The target is a DUF3297 family protein from Rhizobacter sp.

Target sequence: MNEAKQAPDMPDRLSVDPRSPHHDAAVFEHEIGIRLNGKERFDVEEYCISEGWVKVPAGRALDRKGQPLTIKLKGKVEAFYR

Starting nanobody (VHH), numbered sequentially along the chain: QVQLQESGGGLVQAGGSLRLSCAASGRTYSIKENGWFRQAPGKEREFVAAISSNGGSTNYADSVKGRFTISRDNAKNTVYLQMNSLKPEDTAVYYCAAWGYFRPRGEFDYWGQGTQVTVSS

Modelled complex:
């Protein structure tokens, strides 16, 4: 049961991909920002705070199935509600 | 990185119906919400309807409630606006819009070029 209008605790790991086990629709009801090494990024598709990485698009690169690739960028990850 | 293309506009008599489509391409999994807006000549762009990417939440402007229905087909990456009981006041350019995750709300990230809807009396 969700608390009314209250944001959940920020997850350690979160993905925008609804097929990911790390997707959390309740968290995404709120506006979220991500910083990597103190700088906000707007291109993040997944993060993990404890492991210290974000996944971002790899330009126009595609995987073997023709799907867009991501790359991990390592660093200090902060996730926050706006 | 997301492209939006509207279609389905045209001329229709008052009381008639029209269905608009908004096809999305590119990194479509990054879309959190889609919306429709409209702009009549000499007026500011106004909100019409919005739908979440999972389809579970919809919202409508008061002026269209009960007449317009927003829907989506995620297999086709397409959002629809079914417009029934059209009135001359619905005449406008209709714009499809989307915004993504991890970004401030207040600016939609992506916009289509618009499709004209004209309702004659």
């Amino acid at each position: 049961m969700n608390e009314a209008k209250q944001a959940p605790d920020m997850p350690d790991r979160l993905s925008v991909d609804p097929r990911s086990p790390h997707h959390d629709a309740a968290v995404f009801e709120h506006e979220i920002g991500i910083r990597l090494n103190g700088k906000e990024r707007f291109d993040v598709e997944e993060y993990c705070i404890s492991e210290g990485w974000v996944k971002v698009p790899a330009g126009r690169a595609l995987d073997r199935k023709g799907q867009p690739l991501t790359i991990k960028l390592k660093g200090k990850v902060e996730a926050f509600y706006r | 990185q997301v492209q939006l293309q509207e279609s389905g506009g045209g001329l229709v008599q008052a009381g008639g119906s029209l269905r608009l489509s908004c096809a999305a391409s590119g990194r479509t999994y990054s879309i959190k919400e889609n919306g429709w807006f409209r702009q009549a000549p000499g007026k500011e762009r106004e909100f019409v309807a919005a739908i979440s990417s999972n389809g579970g939440s919809t919202n409508y402007a008061d002026s269209v409630k009960g007449r317009f229905t927003i829907s989506r087909d995620n297999a086709k990456n397409t959002v629809y606006l079914q417009m029934n009981s059209l009135k001359p006041e619905d005449t406008a350019v209709y714009y499809c819009a989307a915004w993504g995750y991890f970004r401030p709300r207040g600016e939609f990230d992506y916009w289509g070029q618009g499709t004209q809807v004209t309702v004659s009396s």

All structures and outcomes here are computed rather than measured, and each judgment of binding comes from scoring a predicted interface.

The first design makes the substitution Ser30Thr in the nanobody's CDR1, where the serine has no steady contact with the target. It ranks far better than the starting sequence and becomes the incumbent. Thr30 packs against target Glu45, which binder Arg27 and Tyr29 already engage. Threonine keeps the hydroxyl and adds a methyl group, which probably fills out this patch and may steady the loop.

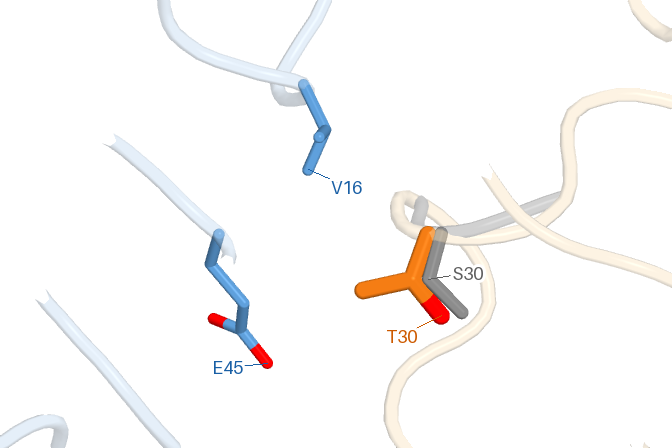
Ser30Thr beside target Val16 and Glu45, with the old side chain in gray, the new one in orange and target residues in blue. These views use one predicted model apiece and draw its polar contacts as dashes; the text counts only contacts that most of the models share.

Arg27Lys/Tyr29Gln/Tyr101Phe alters both CDR1 and CDR3. In the incumbent, Arg27 forms a salt bridge with target Glu45, lies against Pro57 and Pro68, and hydrogen-bonds to the Leu69 backbone. Tyr29 packs on target Val16, Asp17 and Glu45 and hydrogen-bonds to that glutamate, while Tyr101 rests on Val16, His23 and Phe28. The design scores far below the incumbent, and the prediction cannot place it reliably. Losing the ring at 29 and the guanidinium at 27 may loosen the hold around Glu45, but the substitutions cannot be judged separately.

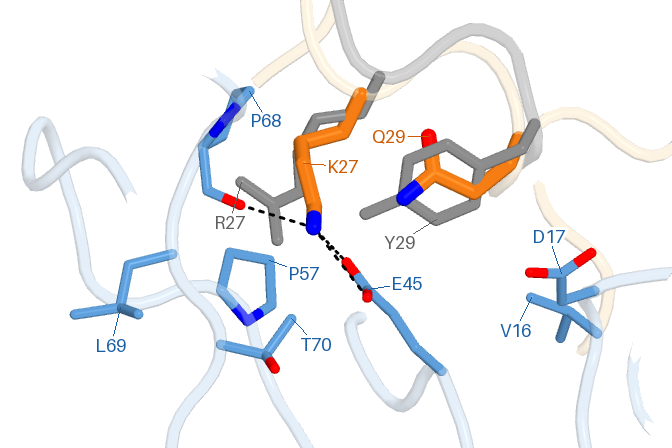
Arg27Lys and Tyr29Gln, with target Val16, Asp17, Glu45, Pro57, Pro68 and Leu69.

Phe102Trp enlarges a CDR3 ring that sits among target Leu14, Val16, Phe28, Ile32, Ile34, Val44 and Tyr47, with its backbone hydrogen-bonded to Arg82. The result ranks far worse. The indole reaches target Gly33 and Phe42 and hydrogen-bonds to the Val44 backbone, but leaves Leu14. Nearby, binder Tyr101 loses target His23 and binder Pro104 loses Phe42. The larger ring may shift its neighbors in this version of the loop, though the contacts do not clearly account for so large a drop.

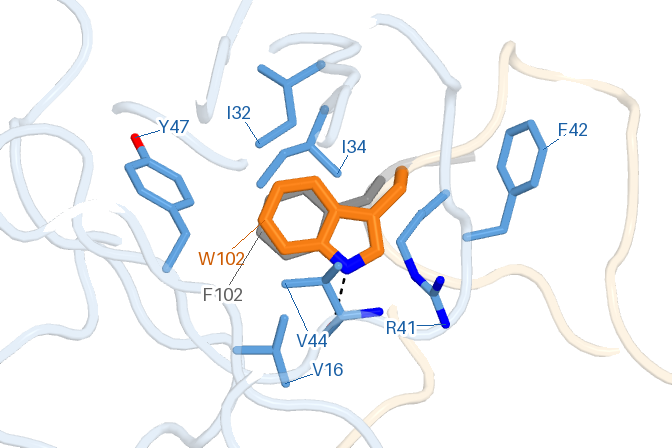
Phe102Trp among target Val16, Ile32, Ile34, Phe42, Val44 and Tyr47.

Lys32Arg/Tyr101Trp/Phe102Trp combines the same substitution with two others. Binder Lys32 hydrogen-bonds to the backbone of target Phe28, Tyr101 lies on Val16, His23 and Phe28, and Phe102 occupies the hydrophobic pocket. This design ranks better and takes over as the incumbent, with all three substitutions. Arg32 bonds to the backbones of both Phe28 and His30 of the target, Trp101 covers Val16 and Phe28, and Trp102 again bonds to the Val44 backbone. Binder Arg105 also gains a salt bridge with target Glu31. Since Trp102 alone scores poorly, the gain seems to need Arg32, Trp101 or both.

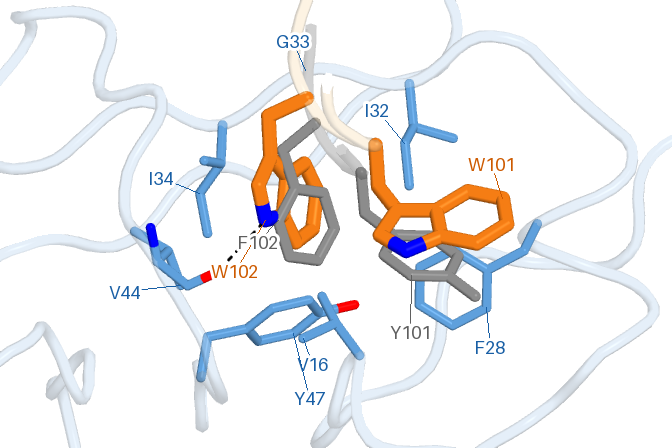
Tyr101Trp and Phe102Trp, with target Val16, Phe28, Ile32, Ile34, Val44 and Tyr47.

Arg27Lys/Tyr29Arg/Arg32Glu changes CDR1 alone. Binder Arg27 and Tyr29 both hold target Glu45, and Arg32 donates hydrogen bonds to the Phe28 and His30 backbones. The combination falls far below the incumbent and yields no dependable binding pose. Glutamate cannot donate those bonds and would bring negative charge close to target Glu31. That is a plausible cause, although the tyrosine ring and Arg27 are lost at the same time.

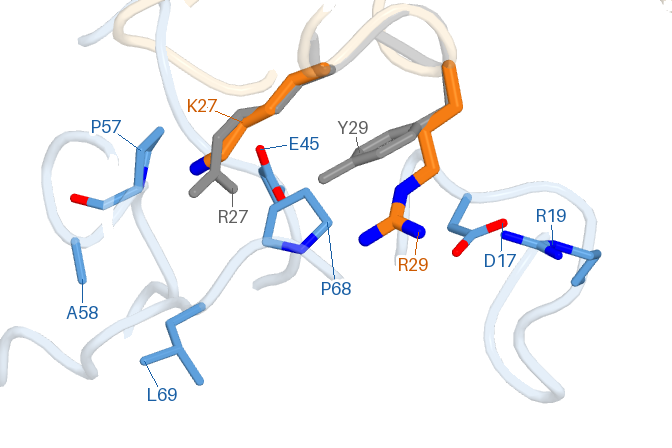
Arg27Lys and Tyr29Arg laid onto the earlier design's pose, near target Asp17, Arg19, Glu45, Pro57 and Pro68.

Arg27Asp replaces only the binder arginine that pairs with target Glu45 and extends to Pro57, Pro68 and the Leu69 backbone. It ranks far worse, with the nanobody's placement left uncertain. Aspartate cannot make the salt bridge and is probably too short to keep any of the packing against the prolines.

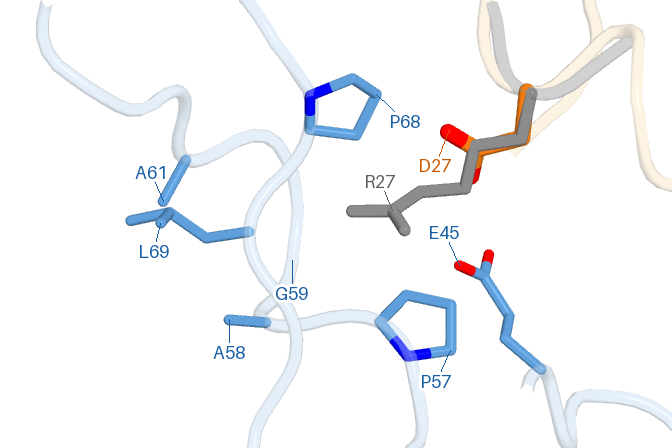
Arg27Asp laid onto the earlier design's pose, with target Glu45, Pro57, Pro68 and Leu69.

In Thr30Asn/Arg103Glu/Pro104Val, the outgoing binder residues rest on target Glu45, Phe42 and Arg82, respectively. The design scores far below the incumbent, and no convincing complex emerges. It gives up the helpful threonine, reverses a charge and puts a branched side chain in place of proline, and any of these could contribute.

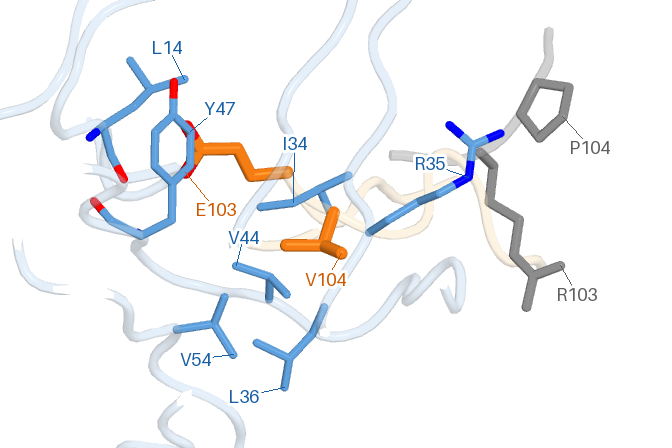
Arg103Glu and Pro104Val laid onto the earlier design's pose, with target Leu14, Ile34, Arg35, Val44 and Tyr47.

Trp99Arg changes a CDR3 residue that makes no consistent contact with the target. The design ranks better and is carried forward as the incumbent. Arg99 forms a salt bridge with target Glu31, and binder Arg32 now makes one too. With Arg105 already there, the glutamate sits in a cluster of positive charge, and this complementarity is the likely source of the gain.

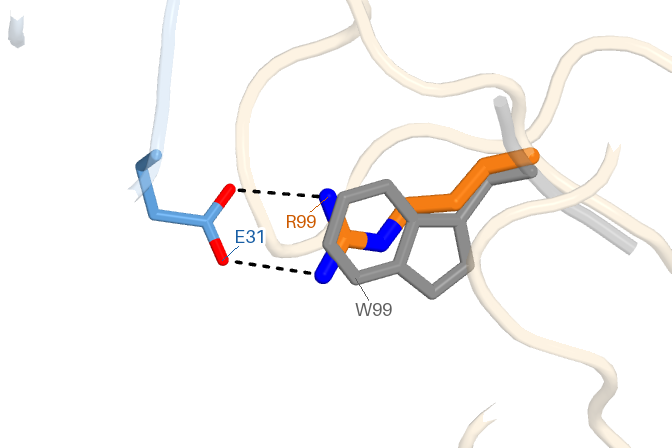
Trp99Arg with target Glu31.

Tyr29Leu/Arg103Tyr/Arg105Ser replaces the tyrosine that meets target Val16, Asp17 and Glu45, the arginine on Phe42, and the arginine paired with Glu31. It ranks far worse than the incumbent. Leu29 touches target Asp17 and Pro18 but neither Val16 nor Glu45, Tyr103 stays on Phe42, and Ser105 only grazes Glu31. The lost polar bonds to the two glutamates are the likeliest explanation, though their shares are unknown.

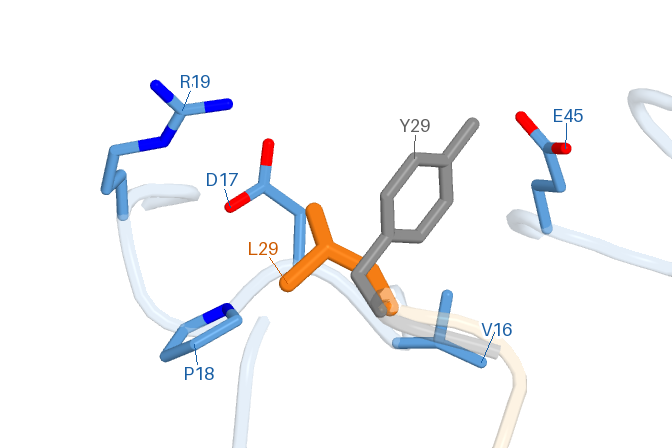
Tyr29Leu with target Val16, Asp17, Pro18 and Glu45.

Arg27Glu reverses the charge of the binder residue that contacts target Glu45, Pro57, Pro68 and Leu69. It scores about level with the incumbent, which stays in place. Glu27 keeps only the packing on Pro68, while binder Tyr29 picks up target Pro18 and Thr30 slips off Glu45. The salt bridge at 27 therefore looks dispensable here, and charge alone cannot explain the aspartate result. Glutamate's extra length may help, or Arg99, absent from the aspartate design, may make the interface more forgiving.

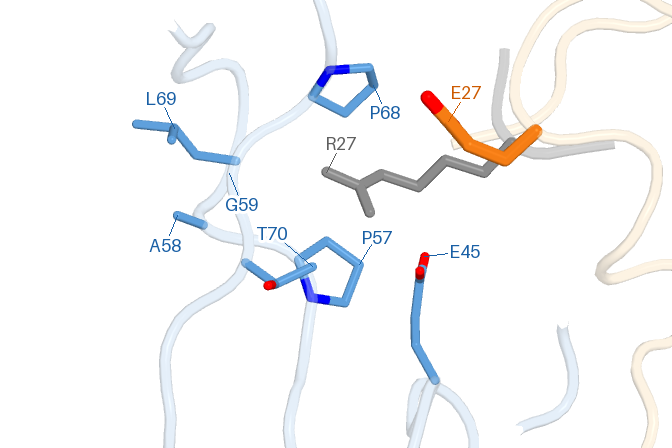
Arg27Glu with target Glu45, Pro57, Pro68 and Leu69.

Pro104Ala removes the CDR3 proline ring that lies against target Arg82. The ranking is essentially unchanged, and the incumbent keeps its proline. Alanine also packs on Arg82, which suggests that a small side chain is enough and the ring's rigidity is not required.

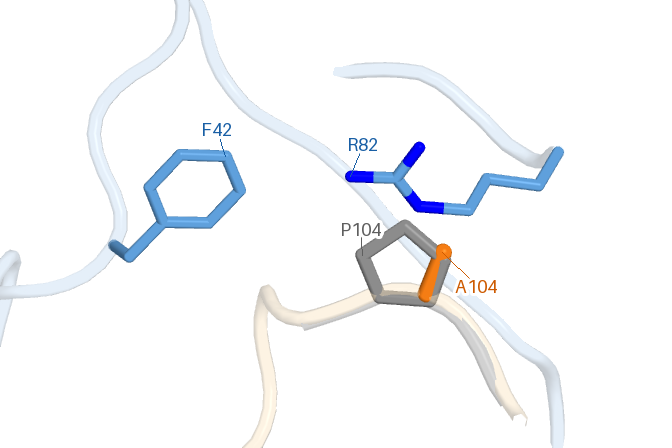
Pro104Ala near target Phe42 and Arg82.

Pro104Ile puts a larger, branched side chain where the proline meets target Arg82. This design ranks far worse. Ile104 still packs on Arg82, so the contacts do not explain the drop. Set beside alanine, the result hints that bulk or branching suits this part of the loop poorly, as does the earlier combination containing valine.

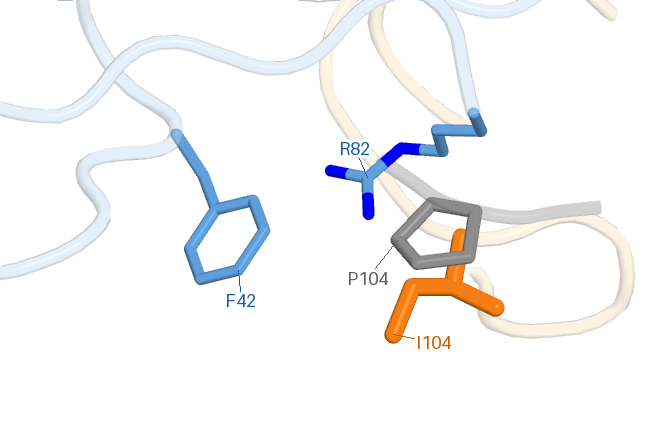
Pro104Ile near target Phe42 and Arg82.

Trp102Phe restores the starting residue in the pocket, where the tryptophan touches target Val16, Ile32, Gly33, Ile34, Phe42, Val44 and Tyr47. The two designs score about the same, and Trp102 is retained. Phenylalanine loses Gly33, Phe42, Tyr47 and the hydrogen bond to Val44, but reaches Phe28 and keeps the backbone bond to Arg82. Either ring appears adequate in this setting, so the indole's extra hydrogen bond seems to bring little net benefit.

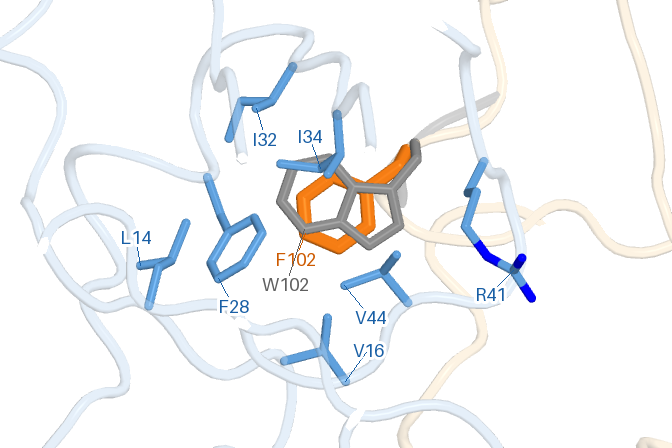
Trp102Phe among target Leu14, Val16, Phe28, Ile32, Ile34 and Val44.

Arg32Glu, now on its own, replaces the binder arginine that bonds to the target's Phe28 and His30 backbones and pairs with Glu31. It scores far below the incumbent. Glu32 finds no lasting contact, binder Arg99 loses its salt bridge to Glu31, and Trp102 shifts away from target Gly33 and Tyr47 toward Phe28. An acid here probably disrupts the whole charged cluster, and could have been enough to undo the earlier CDR1 combination that included it.

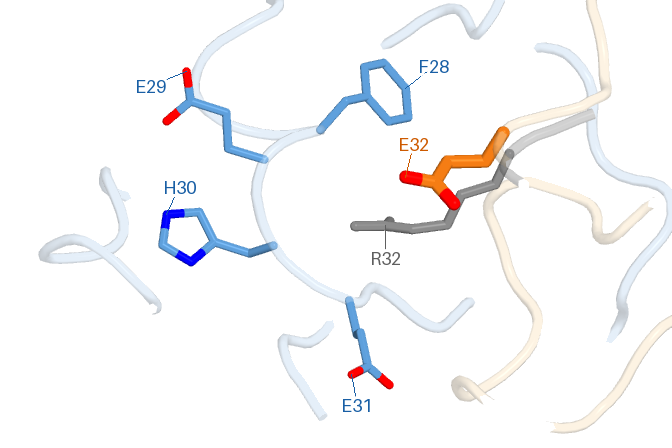
Arg32Glu beside target Phe28, Glu29, His30 and Glu31.

Arg32Asn/Trp101Tyr/Pro104Arg changes that same arginine, the ring on target Val16 and Phe28, and the proline against Arg82. The design ranks worse. Asn32 only brushes Phe28, and binder Arg99 again loses its bridge to Glu31. Tyr101 keeps the tryptophan's partners, while Arg104 brings its positive charge close to that of target Arg82. Both the weakened Glu31 cluster and this repulsion may count against it.

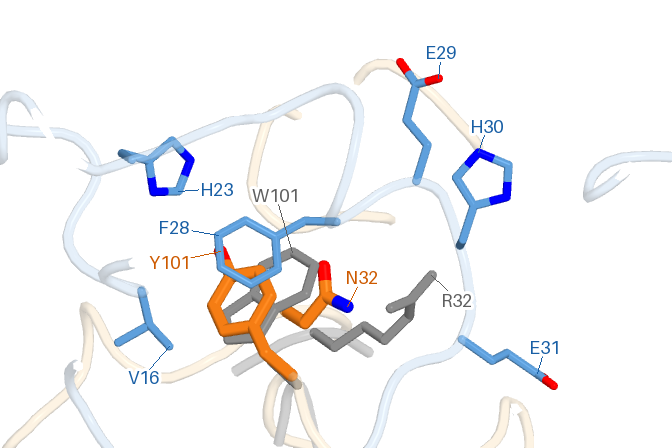
Arg32Asn and Trp101Tyr, with target Val16, His23, Phe28, His30 and Glu31.

Pro104Thr/Arg105Gln/Asp109Glu lies wholly in CDR3, where Pro104 packs on target Arg82, Arg105 pairs with Glu31, and Asp109 has only marginal contact with Phe42. It too scores below the incumbent. Thr104 hydrogen-bonds to Arg82, Gln105 has a backbone hydrogen bond to Glu31 but no salt bridge, and Glu109 stays peripheral. The new bonds apparently fail to offset the lost charge pair, the branching at 104, or both.

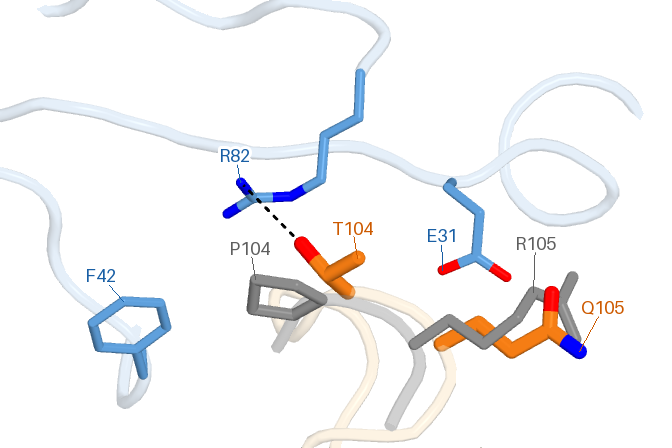
Pro104Thr and Arg105Gln, with target Glu31, Phe42 and Arg82.

Trp102Arg puts a charged side chain in place of the ring enclosed by target Val16, Ile32, Ile34, Val44 and their neighbors. The design ranks far worse, and its position on the target is unresolved. Burying a guanidinium among nonpolar side chains is costly, and it likely deprives the nanobody of its main hydrophobic anchor.

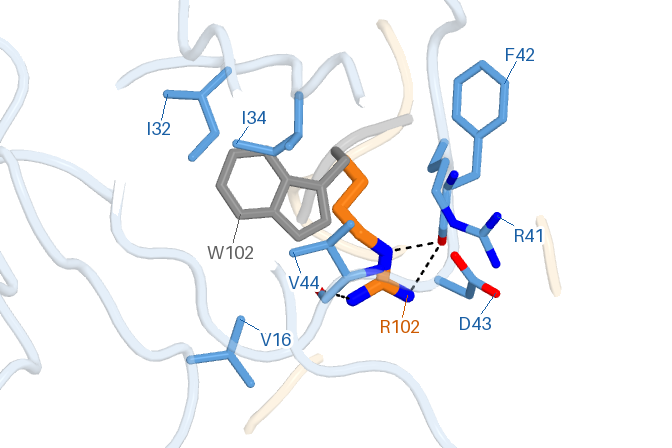
Trp102Arg with target Val16, Ile32, Ile34, Phe42 and Val44.

Arg103Ser shortens the binder side chain that lies across target Phe42. It ranks on a par with the incumbent and is not adopted. Ser103 makes only glancing contact with target Glu31, Ile32, Phe42 and Arg82, and binder Thr30 loses its packing on Glu45. The arginine's contact with Phe42 evidently adds little, which points to the other substitutions in the Tyr29Leu combination as the more likely cause of that drop.

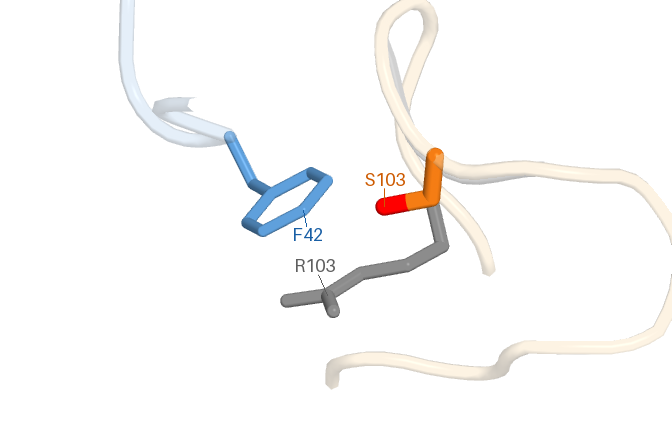
Arg103Ser with target Phe42.

The best design overall carries Ser30Thr/Lys32Arg/Trp99Arg/Tyr101Trp/Phe102Trp. It ranks far better than the starting nanobody, and its interface is predicted with confidence.

Final sequence: QVQLQESGGGLVQAGGSLRLSCAASGRTYTIRENGWFRQAPGKEREFVAAISSNGGSTNYADSVKGRFTISRDNAKNTVYLQMNSLKPEDTAVYYCAARGWWRPRGEFDYWGQGTQVTVSS

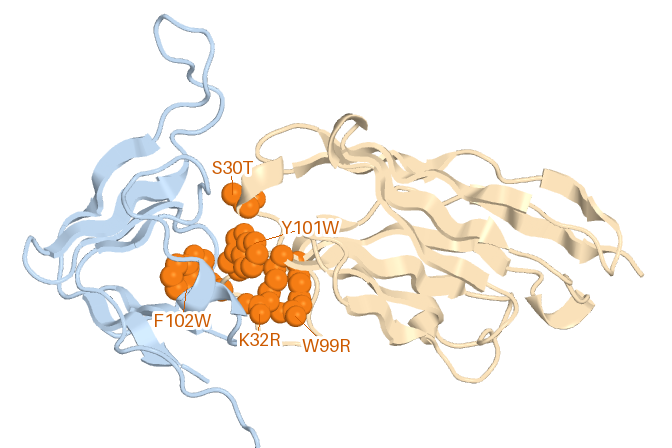
The whole final complex, with the target in pale blue, the binder in pale orange and the side chains that differ from the start as orange spheres.

For this target, the predictions favor an aromatic anchor at binder position 102, in the pocket formed by target Val16, Ile32, Ile34 and Val44. Phenylalanine and tryptophan do equally well in the final setting, although tryptophan scores poorly before positions 32 and 101 change. A second ring at 101, tryptophan in the best design, covers target Val16 and Phe28.

They also favor positive charge around target Glu31, supplied by binder Arg32, Arg99 and Arg105, with Arg32 additionally bonding to the Phe28 and His30 backbones. Around target Glu45, the preferred binder residues are Thr30 and Tyr29. Every design that replaces Tyr29 or Arg105 ranks worse, but always with other substitutions present, so the case for those two is less direct.

Binder position 104, against target Arg82, does best with compact proline or alanine. There is more freedom at 103, which accepts serine, and at 27, where glutamate matches arginine in the final setting. The predictions argue against arginine in the pocket at 102, an acid at 32, aspartate at 27, and bulky or branched side chains at 104.